Reshaping a nanobody against an acyl carrier protein

The starting design is a 126-residue nanobody, and its target is an acyl carrier protein from Sphingobium. All structures and binding changes here come from computer prediction rather than measurement.

Target: MARGGDIGMADVAALFADVFGIPAETVESATSADDVGTWDSMGHLVLIQTIEERFRITLEMNEMFEIVDAGSALTVLQRHGASGHA

Starting design: EVQLLESGGGLVQAGDSLRLSCAASGRTSSINAMGWFRQAPGKEREFVAAILLKLGITYYADSVKGRFTISRDNAKNTVYLQMNSLKPEDTAIYYCAARGSSGSGYFENEENLDYWGQGTQVTVSS

Numbering runs sequentially along each chain, not by an antibody scheme. The binder's A33 (CDR1), A50, L52 and Y59 (CDR2) and F107 (CDR3) surround the target's helical F65. Binder L55 and I57 lie against target H44, and binder K54 forms a salt bridge with target D34. In CDR3, Y106 and E108 meet target N62. Each mutant is compared with the working design, the best one so far.

1. Q: The binder's S101, in CDR3, has no lasting contact with the target. Is S101K predicted to make the binder stickier? A: Yes, stickier. K101 forms a salt bridge with target D34, and binder L52 gains contact with target V68. Lysine's reach and positive charge probably suit this acidic loop. S101K enters the working design.

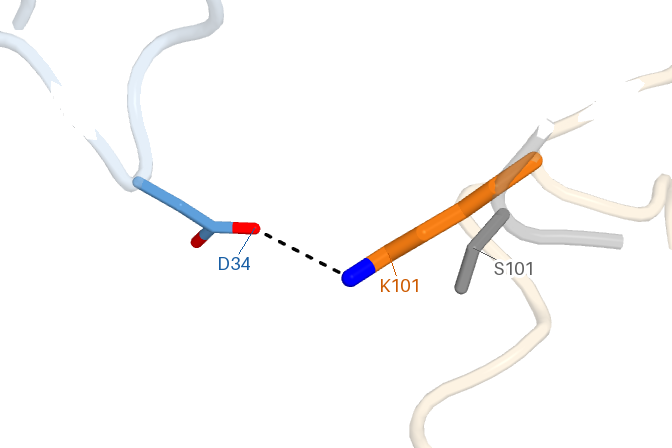
S101K beside target D34, with the old side chain gray, the new one orange and target residues blue. Here and below, any dashes link polar atoms that lie close in one sampled model; only those that persist from model to model count as bonds in the text.

2. Q: Binder L52, in CDR2, rests against target F65 and V68. Should we expect L52W to bind better or worse than the working design? A: Worse, so leucine stays. Tryptophan keeps both contacts and adds target H44, but its bulk may disturb the fit around F65.

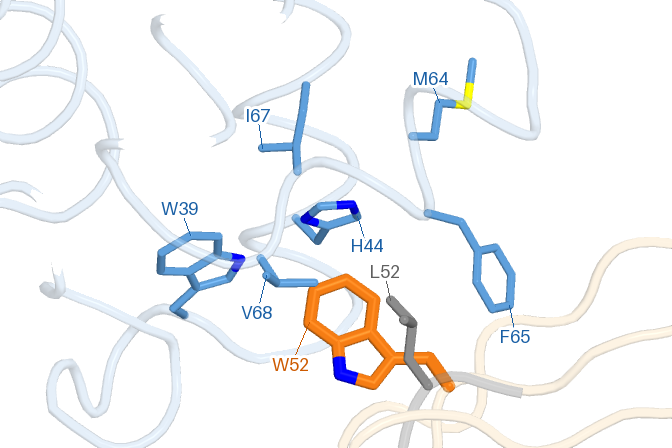
L52W among target W39, H44, F65 and V68.

3. Q: Binder I51 (CDR2) grazes target F65, Y106 lies against target N62 and E63, and E108 hydrogen-bonds to N62. Does the I51Y, Y106T, E108T mutant lose predicted affinity? A: Yes, a great deal, and it is dropped. No reliable binding arrangement emerges, so there are no new contacts to read, and no single replacement can be blamed.

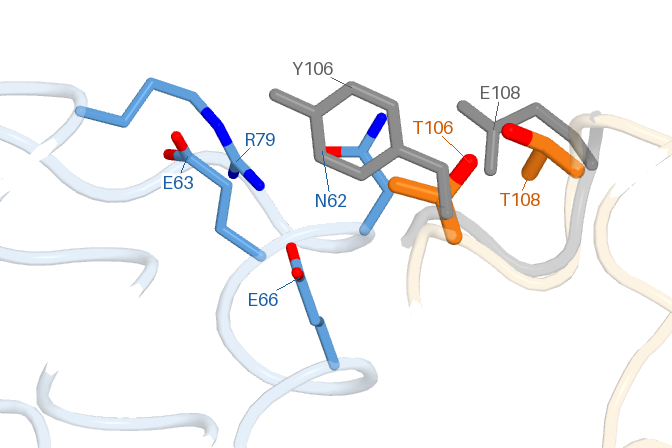
Y106T and E108T, overlaid on the earlier design's pose, near target N62, E63, E66 and R79.

4. Q: Binder Y106 leans on target N62 and E63. Might Y106E alone make a weaker binder in the model? A: Yes, much weaker, so tyrosine stays. Glutamate hydrogen-bonds to N62 but loses contact with E63. The likely costs are the missing ring and a negative charge close to the target's E63 and E66.

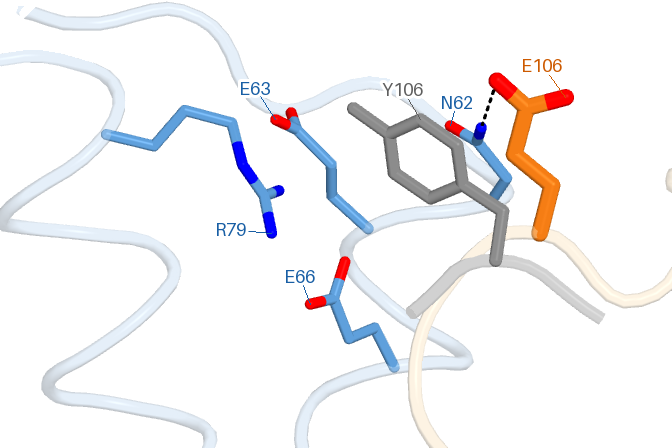
Y106E near target N62, E63, E66 and R79.

5. Q: Binder F107 sits against target F65. Does F107W make the modelled binder stickier? A: Yes, and it joins the working design. W107 still meets F65, and its broader ring may cover that exposed hydrophobic group better. The gain comes although binder A33 leaves F65, K54 loses its salt bridge to target D34, and binder R99 loses a hydrogen bond to F65's backbone.

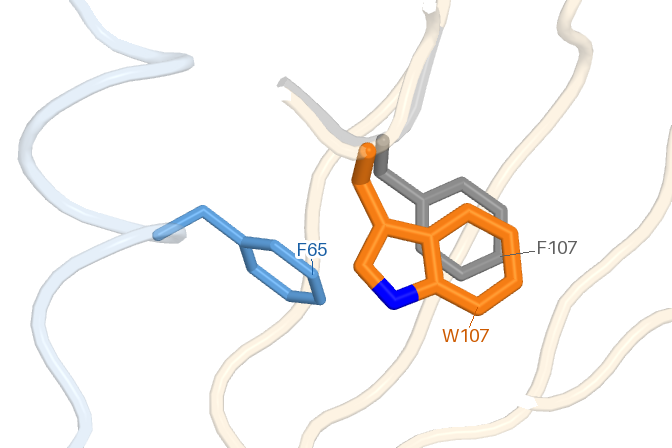
F107W against target F65.

6. Q: Binder L55, in CDR2, nestles among target A33, W39, D40 and H44. Is L55F predicted to bind better or worse? A: Far worse, so leucine remains. F55 keeps those neighbours and adds a backbone hydrogen bond to target S41, while binder R99 regains its bond to target F65. However, binder L52 loses target V68 and binder Y106 loses target E66, suggesting that the ring shifts the binder's seating.

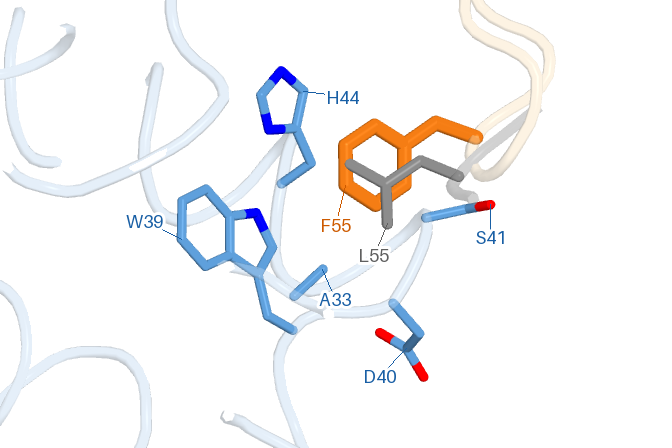
L55F among target A33, W39, D40, S41 and H44.

7. Q: With binder L55 in that same niche, does L55W lose computed affinity? A: Yes, heavily, and it is discarded. Tryptophan adds contact with target S41 and hydrogen-bonds to the backbone of target W39. Again R99's bond returns and L52 parts from V68. The niche appears too tight for a large ring, whatever bonds it adds.

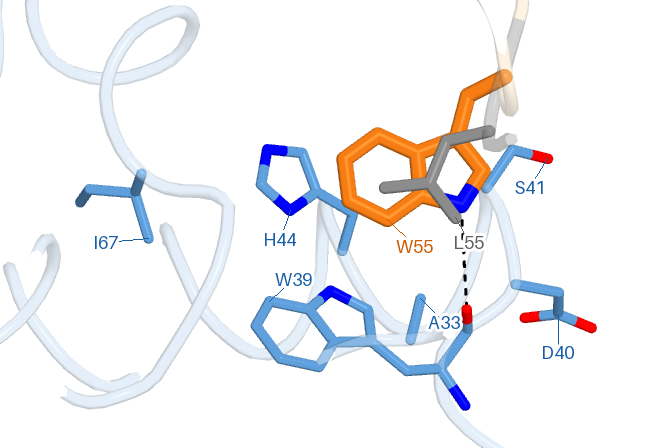
L55W among target A33, W39, D40, S41 and H44.

8. Q: Binder K101 pairs with target D34, S102 has no stable partner, and W107 meets target F65. Would K101S, S102K and W107F together weaken predicted binding? A: Yes, greatly, so none is adopted. Neither S101 nor K102 holds onto the target. F107 meets F65, and the contacts lost in mutant 5 return. Two helpful replacements are undone here, and lysine one position along apparently cannot compensate.

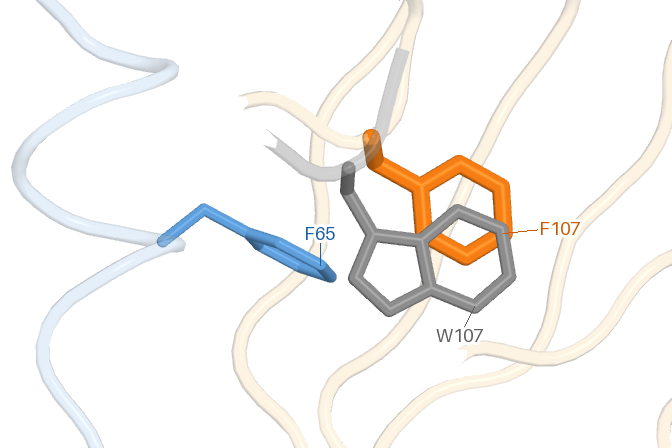
W107F against target F65.

9. Q: Binder I51 only brushes target F65. Is I51F expected to make the binder stickier? A: No, far less sticky, and isoleucine stays. The mutant has no dependable placement on the target. This position usually faces a nanobody's core, so a ring could distort CDR2 from within.

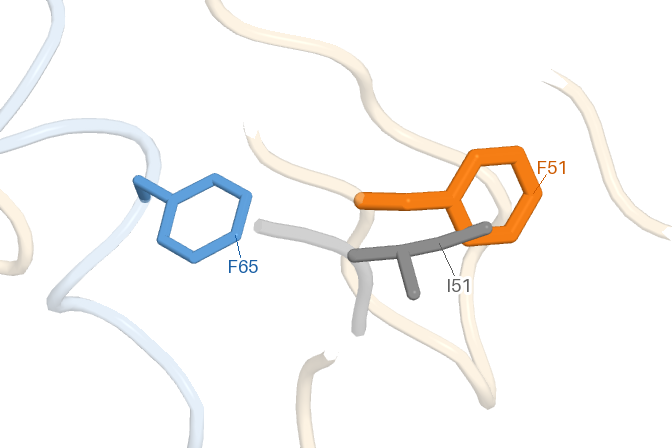
I51F near target F65.

10. Q: Leucine is the same size as binder I51, with its glancing contact to target F65. Is I51L predicted to bind better or worse? A: Much worse, and it is set aside. L51 still grazes F65, while binder Y106 loses target E66. These contacts hardly explain so large a drop, but isoleucine's branched shape may support the loop.

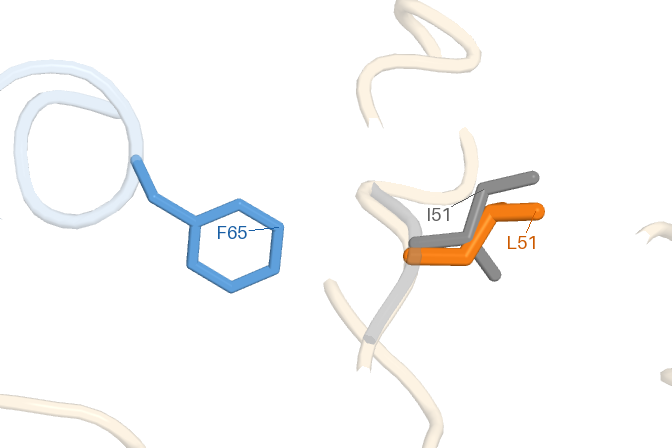
I51L near target F65.

11. Q: Binder A50 lies directly against target F65. Does A50F lose predicted affinity? A: Yes, severely, so alanine stays. The model finds no convincing complex. Alanine's small methyl group probably leaves room for F65, which a second ring would crowd out.

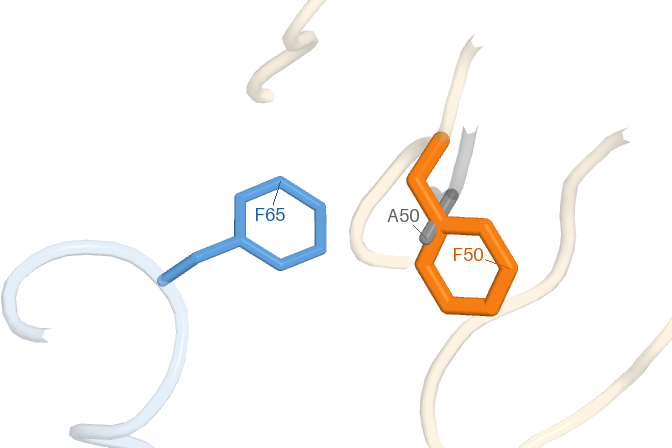
A50F beside target F65.

12. Q: Binder Y59 touches target M61, N62 and F65, and S102 has no settled contact. Y106 now touches target N62 and E66 and hydrogen-bonds to target R79. Might Y59L, S102K and Y106F give a weaker binder in the model? A: Not weaker but stronger, and all three enter the working design. L59 keeps the same neighbours, and K102 finds no steady partner. F106 gives up the hydrogen bond but lies against N62, E63, E66 and R79. Better nonpolar fit or added positive charge near an acidic target could help, but their shares cannot be separated.

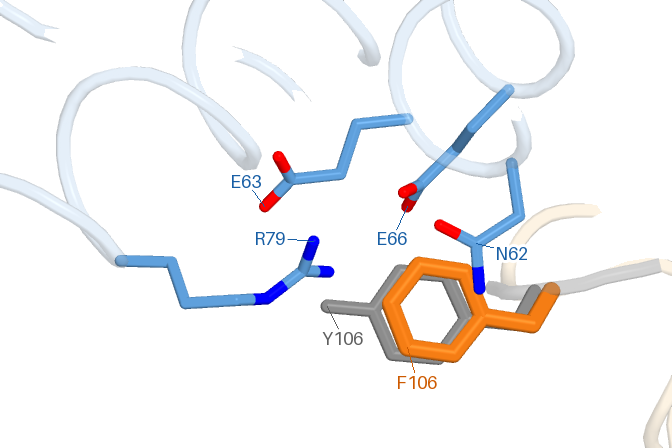
Y106F among target N62, E63, E66 and R79.

13. Q: Binder L55 still contacts target A33, W39, D40 and H44. Does L55Y make the binder stickier, as computed? A: No, far less sticky, and leucine is retained. No trustworthy pose is found. Like phenylalanine and tryptophan, tyrosine is probably too bulky and rigid here.

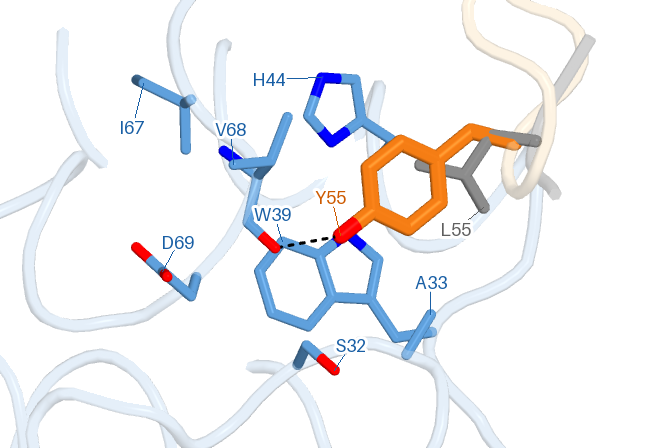
L55Y near target A33, W39, H44 and V68.

14. Q: In the binder's CDR2, A50 touches target F65, K54 touches target A33, and I57 touches target H44. Is the A50P, K54Q, I57Y mutant expected to bind better or worse? A: Far worse, and it is not kept. Its position on the target is uncertain. Proline could strain the backbone, glutamine removes a positive charge, and tyrosine could crowd H44, but none is tested alone.

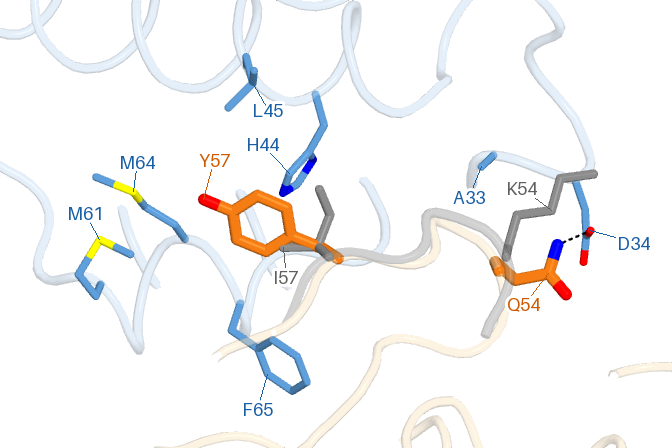
I57Y and K54Q near target A33, D34, H44 and F65.

15. Q: Binder L55 fills its niche by target W39, T58 skims target F65, and F106 covers target N62, E63, E66 and R79. Does the L55F, T58S, F106G mutant lose modelled affinity? A: Yes, by a wide margin, so it is dropped. F55 again makes a backbone hydrogen bond to target S41 as L52 loses V68. S58 still skims F65, and G106 only brushes E66. L55F was costly alone, and removing the ring at 106 plausibly adds to the loss.

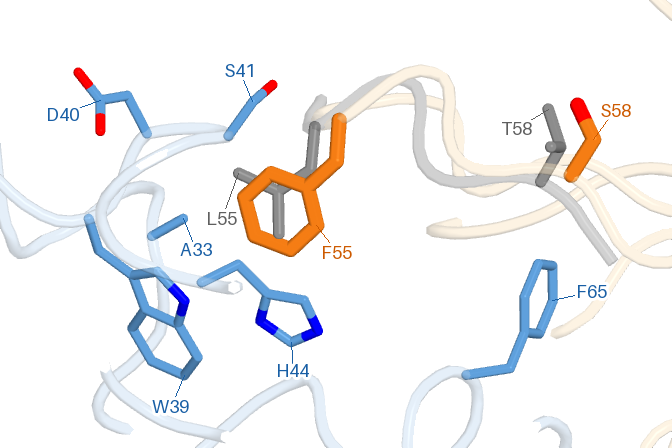
L55F and T58S near target W39, S41, H44 and F65.

16. Q: Binder I51 grazes target F65, K54 meets target A33, and L59 contacts target M61, N62 and F65. Would I51L, K54E and L59T weaken predicted binding? A: Yes, sharply, and the working design stands. No credible pose results. I51L was already harmful alone. Glutamate near target D34 and a smaller, more polar residue at 59 may also hurt.

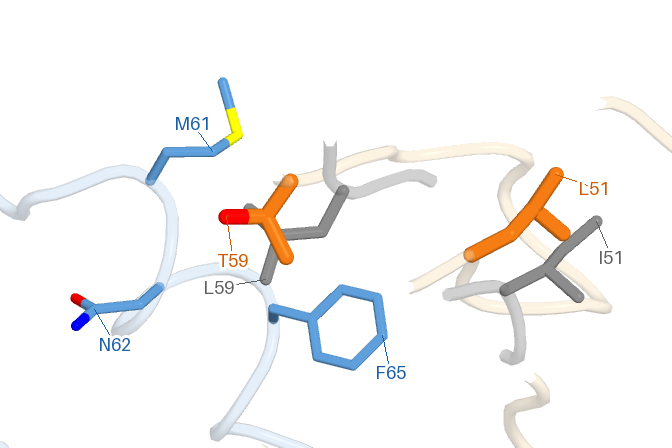
L59T and I51L near target M61, N62 and F65.

The best design overall is mutant 12, carrying Y59L, S101K, S102K, Y106F and F107W. It is predicted to bind far better than the start, with a confidently modelled interface.

Final design: EVQLLESGGGLVQAGDSLRLSCAASGRTSSINAMGWFRQAPGKEREFVAAILLKLGITLYADSVKGRFTISRDNAKNTVYLQMNSLKPEDTAIYYCAARGKKGSGFWENEENLDYWGQGTQVTVSS

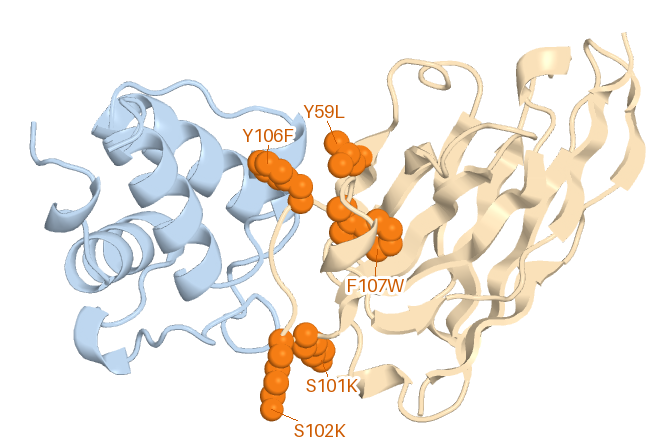
The final complex, with the target pale blue, the binder pale orange and side chains changed from the start as orange spheres.

The predictions favor a close hydrophobic fit around target F65: a small alanine at binder position 50, leucine at 52, tryptophan at 107, and leucine or tyrosine at 59. They favor leucine at 55 beside target W39 and H44, and lysine at 101 to pair with target D34. The target's N62, E63 and E66 patch seems to suit an uncharged ring at binder 106. The best design also retains binder K54, I57 and E108, none changed in isolation.

The predictions argue against aromatic bulk at binder 50, 52 and 55, against glutamate at 106, and against replacing I51 even conservatively. On this target, extra contacts and hydrogen bonds appear to count for little when a side chain's size or charge suits its site poorly.